Scientist: A glutamine on one of the target's helices sits among several of the nanobody's side chains. The target is an AsnC family transcriptional regulator from an unclassified Mesorhizobium.

Target sequence: MQGSRTARVPRPIFEGSITGVFVEVRLDHTAPHVFDRFAEAVAKAPEIIECHMVIGGFDYLVKARIADMATFQEFLQRVILPLPGVRETHRFASIGDVKPDALLPL

Starting nanobody, numbered sequentially along the chain: DVQLVESGGGSVQAGGSLRLSCAASGRISSDSIMAWFRQAPGKEREFVVAIILGSGSTSYADSVKGRFTISVDNAKDTVYLQMNSLKPEDTAVYYCAAFVLLPDGLSKRRYWGLGTQVTVSS

Computed backbone of the complex, before any changes:
């Protein structure tokens, strides 16, 4: 017997065509209130699905969904770079889930 | 290293036009993004427009759509901002910016120019 009962969370119809992208963002710390202003702007950006303040080499880890990597530059230009104080970005994409989200009973 | 030099700022009456230039030196790749930001007295620096150099794809702030046009001369590594129908609220220091791909092929770093003043009087 499987030790737990689980249910699959329904997956999007276009699972293979939806790309999760992560962007590490470093802000210019010389501007006053830049972190508050950045956070306020992120809250208004629907393309950004997660944004975490981190400790380390970058200030924020941003998770977004884009149609494919070919549209990443347009996403960066339209959504990320206009945000307050953005000085540096570093991107990477998820190529697979090693441990997917918890499953729920059907 | 990247250096950016703006020119073309000045004073103009409302309704007038100005053309800003930004000459880039150093390594600028086709996937680099060139942009204009502006900062009015007492305000934060704000985004105006960006262009992806290789594709020519543009993105404009709503406040300037239809009045401002960005263009690029790849032969001279120069970006232009044509500003038409200028309003007093366009008065600001205009900064050229470049978001340049670093050697890791994954990071982009922003470089600023020194800025050029635009003053629009009524």

Colleague: That is the target's Q77, facing the binder's CDR2, while CDR3 pairs with the target strand from R87 to R91. All structures and outcomes here are computed, with each swap's effect inferred from a prediction of the interface rather than measured.

Scientist: What does S59G do in CDR2?

Colleague: Predicted affinity is essentially unchanged, so serine stays. It rests against the target's Q77, whereas glycine hydrogen-bonds to Q77 through its backbone, perhaps an even trade.

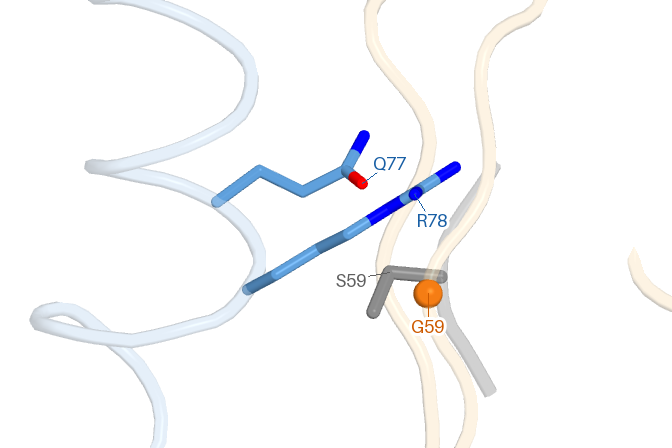
S59G near Q77 and R78, with the old side chain in gray, the new in orange and target residues in blue. Here and below, any dashes link polar atoms that lie close in one sampled model; the discussion ignores those that don't recur across predictions.

Scientist: And S107N, in CDR3?

Colleague: That variant is a poorer predicted binder. Asparagine still touches the target's H90 but loses serine's hydrogen bond to it, possibly because its longer side chain overshoots.

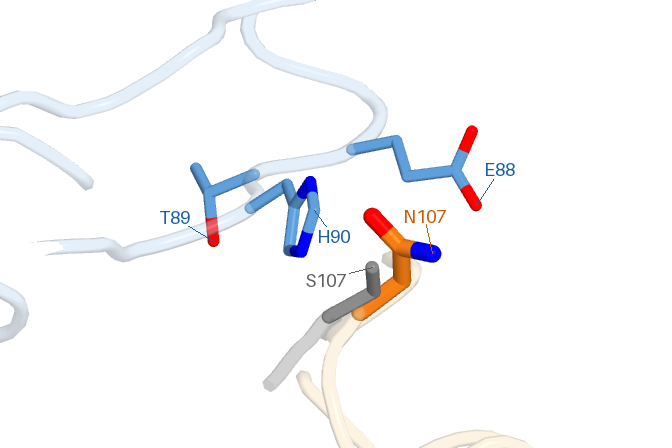
S107N beside the target's E88, T89 and H90.

Scientist: What about R109N, in the same loop?

Colleague: It is expected to reduce affinity sharply. Arginine lies along the target's E88 and forms a salt bridge with it. With short, neutral asparagine, no reliable arrangement of the complex emerges, suggesting that the charge pair helps anchor the loop.

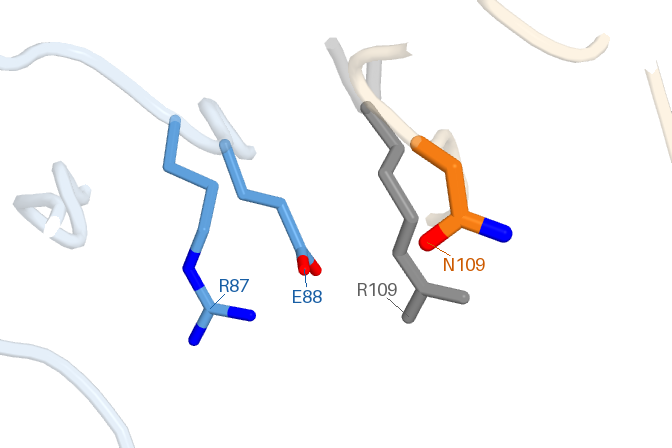
R109N, overlaid on the earlier design's pose, with the target's R87 and E88.

Scientist: How does I51Q/S57N fare in CDR2?

Colleague: Predicted affinity falls. Either residue at 51 only grazes the target's Q77. At 57, asparagine keeps the backbone hydrogen bond to Q77 but trades serine's side-chain bond for one to the target's E74. The binder's R109 also loses close contact with E88. Neither swap can be blamed separately.

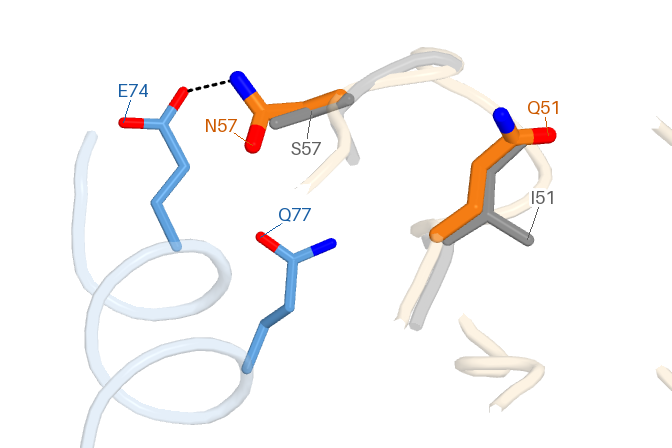
I51Q/S57N with the target's E74 and Q77.

Scientist: And A50S, also in CDR2?

Colleague: This is a much better predicted binder and becomes the best design so far. Alanine hardly reaches the target's Q77, while serine hydrogen-bonds to it through both side chain and backbone. A small hydroxyl seems well suited to the glutamine's amide, even though the binder's I52 loses contact with the target's E74.

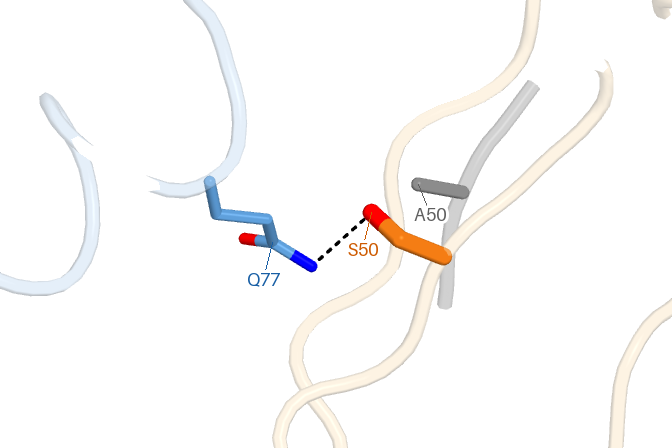
A50S beside the target's Q77.

Scientist: What happens with I52W/K108Y, spanning CDR2 and CDR3?

Colleague: The pair is expected to enhance affinity, and both swaps carry forward. Tryptophan keeps isoleucine's contacts with the target's Q73 and Q77, reaches L76 and adds a hydrogen bond to Q77. Tyrosine gives up lysine's bond to Q73 but still touches L76 and pairs with the target's T89 backbone. Aromatic rings around that leucine may bury it better, though their contributions cannot be separated.

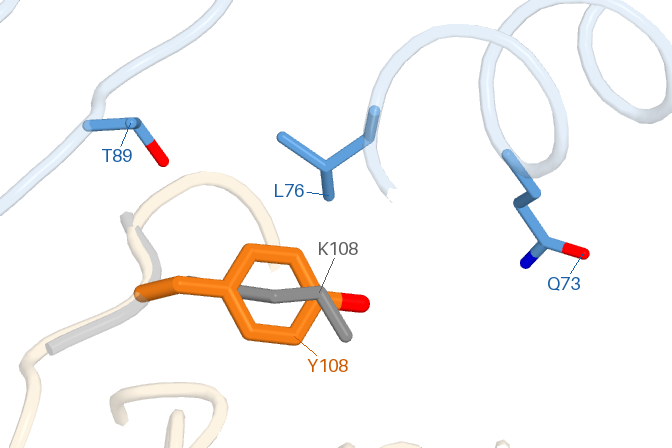
K108Y with the target's Q73, L76 and T89.

Scientist: What about F99Y/S107N in CDR3?

Colleague: That is a far poorer predicted binder than the best design so far. Originally, F99 touches the target's L81 and S107 bonds to H90, but this variant has no dependable placement. S107N was already unfavorable alone, and a hydroxyl at 99 might add a penalty in greasy surroundings.

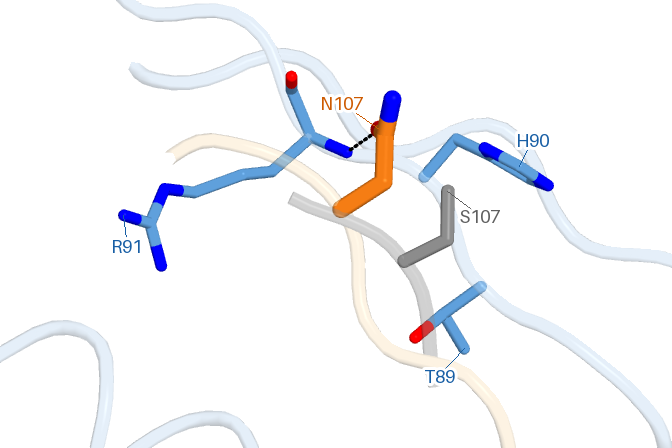
S107N with the target's T89, H90 and R91.

Scientist: And S57F/F99L?

Colleague: Together they are expected to reduce affinity. Phenylalanine at 57 lies against the target's E74 and Q77 but cannot make serine's side-chain hydrogen bond. Leucine at 99 retains the target's L81 and adds L76. Elsewhere, the binder's R110 loses its polar links to the target's D28 and V86, so the cause may be distributed.

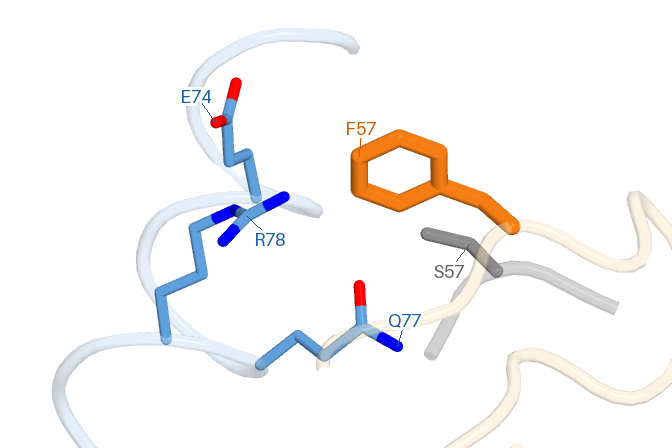
S57F beside the target's E74, Q77 and R78.

Scientist: How about S107T/R110S in CDR3?

Colleague: Predicted affinity drops steeply. Threonine keeps the hydrogen bond to the target's H90 but fits less snugly. Serine at 110 still pairs with the target's R87 backbone, yet loses arginine's salt bridge to D28 and bond to V86. The binder shifts, breaking the salt bridge from its framework E44 to the target's R37. Shrinking 110 may remove a support.

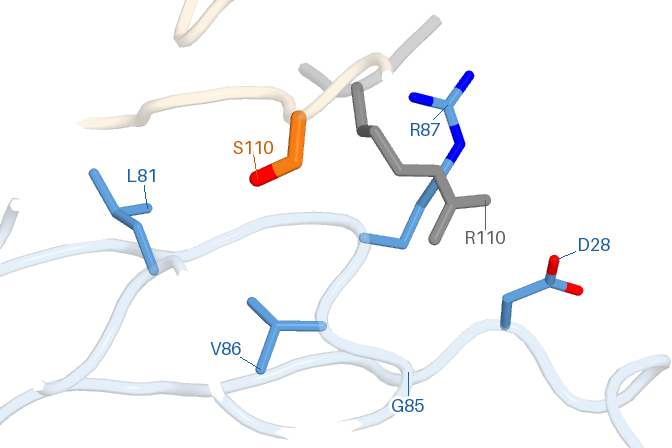
R110S with the target's D28, L81, G85, V86 and R87.

Scientist: What does S50D/L102D give?

Colleague: A much poorer predicted binder. Aspartate at 50 still hydrogen-bonds to the target's Q77, but the backbone bond disappears and the binder's W52 loses hold of L76 and Q77. In CDR3, L102 only brushes the target's E88, and its replacement makes no consistent contact. Crowding a charge beside the tryptophan could be costly, though either swap may contribute.

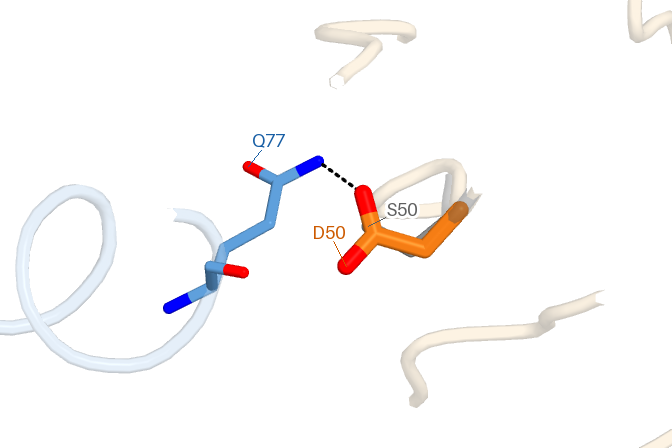
S50D next to the target's Q77.

Scientist: And S107V/Y108H?

Colleague: This variant is expected to reduce affinity. Valine touches the target's E88 and H90 but has no hydroxyl to bond with H90. Histidine preserves tyrosine's contacts with the target's L76 and T89. The missing hydrogen bond is a plausible cause, although the smaller ring may also matter.

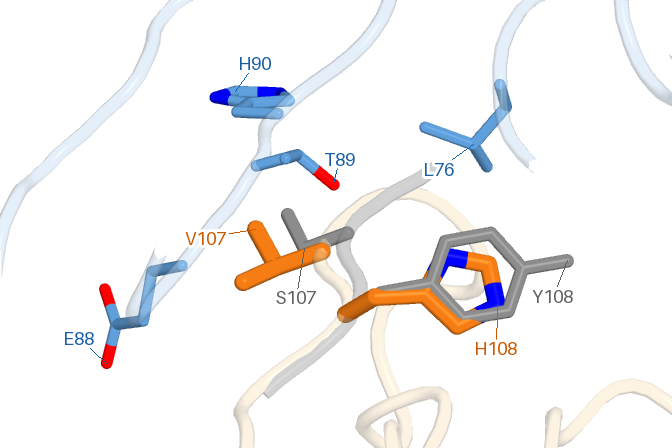
S107V/Y108H with the target's L76, E88, T89 and H90.

Scientist: What about Y108D alone?

Colleague: Predicted affinity declines. Aspartate keeps the backbone pairing with the target's T89 and gains a salt bridge to R91, but abandons L76. The binder's W52 also loses L76 and Q77. Covering the leucine appears worth more than the new charge pair.

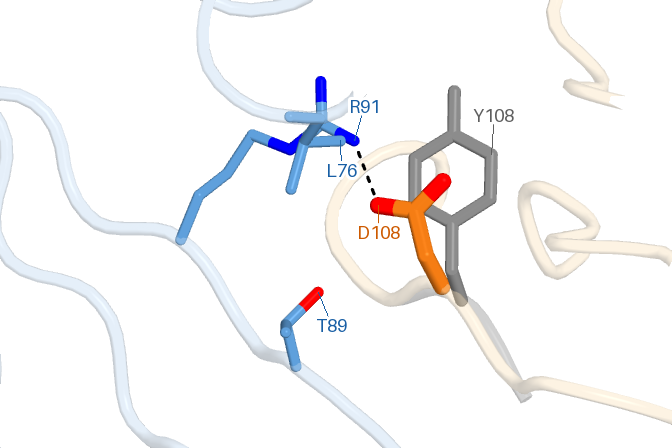
Y108D with the target's L76, T89 and R91.

Scientist: And S59F, back in CDR2?

Colleague: No real change in affinity is expected, and serine stays. Phenylalanine keeps the contacts with the target's Q77 and R78 and reaches P82, while the binder's W52 loses its hydrogen bond to Q77. Those effects may cancel.

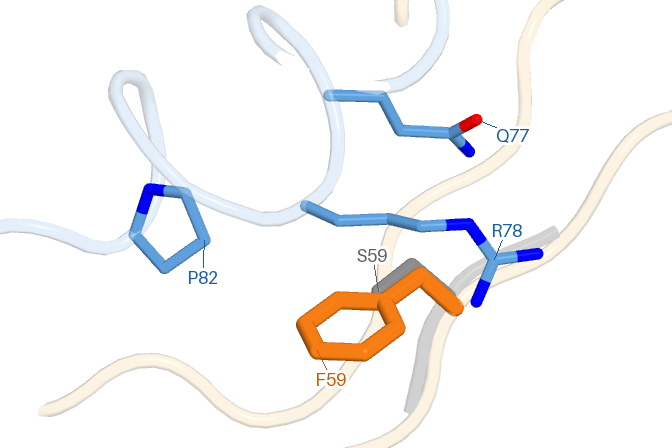
S59F beside the target's Q77, R78 and P82.

Scientist: What does L106I do in CDR3?

Colleague: It makes a poorer predicted binder. Isoleucine touches the target's H90 and R91 as leucine does, but the backbone hydrogen bond to R91 is gone. The strand pairing probably frays at that end.

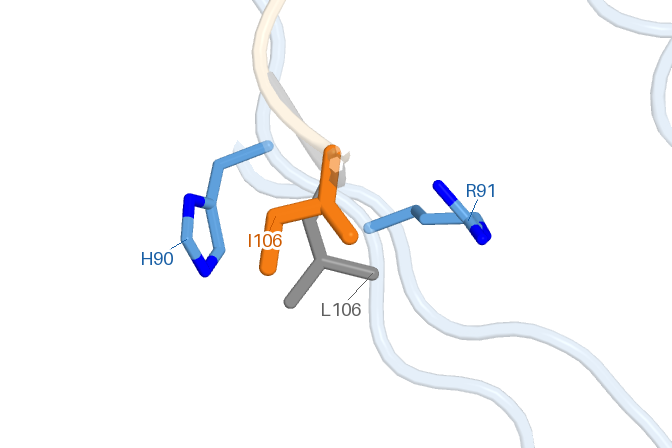
L106I with the target's H90 and R91.

Scientist: And L106T/R110F?

Colleague: These swaps are expected to enhance affinity, making this the best design so far. Threonine keeps the backbone bond to the target's R91 and adds a hydrogen bond to H90. Since it branches like isoleucine, branching alone seems not to explain the previous loss. Phenylalanine forfeits arginine's polar links to the target's D28 and V86, but keeps the R87 backbone pairing and settles against L81 and V86. The binder's F37 and F47 also reach L81, while S50 loses its backbone bond to Q77. Burying that hydrophobic patch may help, but the credit belongs to the pair.

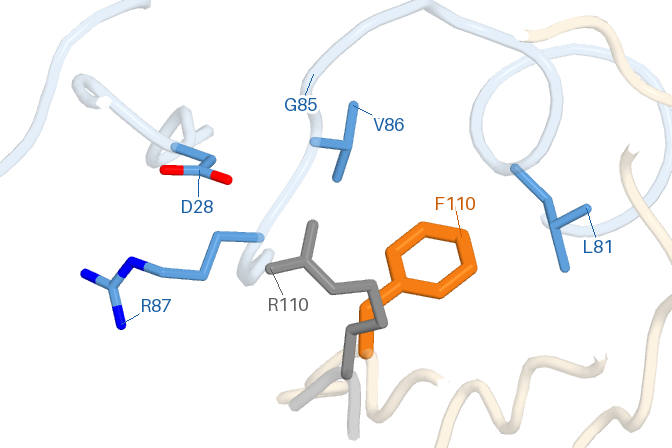
R110F with the target's D28, L81, G85, V86 and R87.

Scientist: How does D104T/S107Y fare in CDR3?

Colleague: It is expected to reduce affinity greatly. D104 only skims the target's H90, and threonine makes no lasting contact. Tyrosine at 107 retains the hydrogen bond to H90 and adds contact with the target's E88, while the binder's T106 loses close contact with R91. These modest differences don't explain so large a drop.

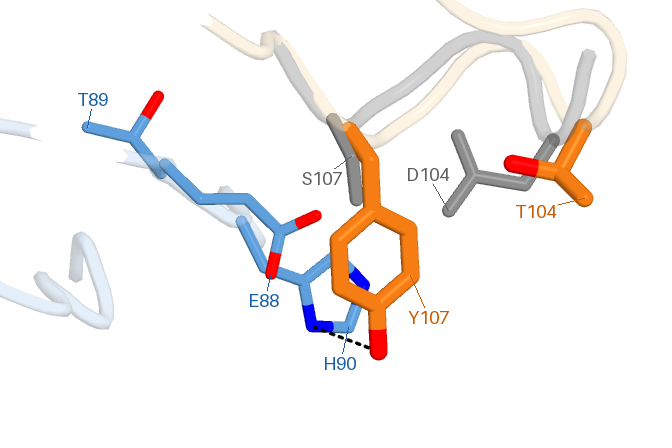
D104T/S107Y with the target's E88, T89 and H90.

Scientist: Which design comes out best overall?

Colleague: The one carrying A50S/I52W/L106T/K108Y/R110F, a far better predicted binder than the start, with a confidently modelled interface.

Its sequence: DVQLVESGGGSVQAGGSLRLSCAASGRISSDSIMAWFRQAPGKEREFVVSIWLGSGSTSYADSVKGRFTISVDNAKDTVYLQMNSLKPEDTAVYYCAAFVLLPDGTSYRFYWGLGTQVTVSS

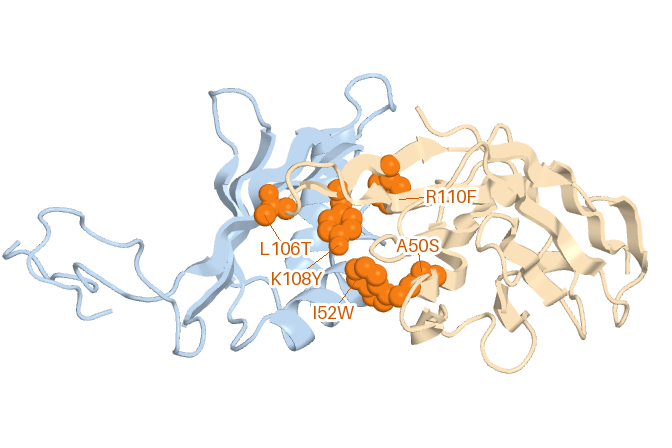
The final complex, with the target in pale blue, the binder in pale orange and side chains that differ from the start as orange spheres.

Scientist: So what does this target want from a binder?

Colleague: The predictions favor small polar residues around the target's Q77, especially serine at binder position 50, with serine also retained at 57. They favor aromatic cover for the target's hydrophobic residues: W52 and Y108 against L76, and F99 and F110 against L81 and V86, although those preferences rest largely on paired swaps.

Along the target's strand, they favor intact backbone pairing from binder positions 106, 108 and 110, small hydroxyl side chains (T106 and S107) facing H90, and arginine at 109 opposite E88. Position 59 tolerates both glycine and phenylalanine. The predictions argue against removing that arginine, placing aspartate at 108 or, less certainly, at 50, and replacing S107, since every variant that changes it is a poorer predicted binder.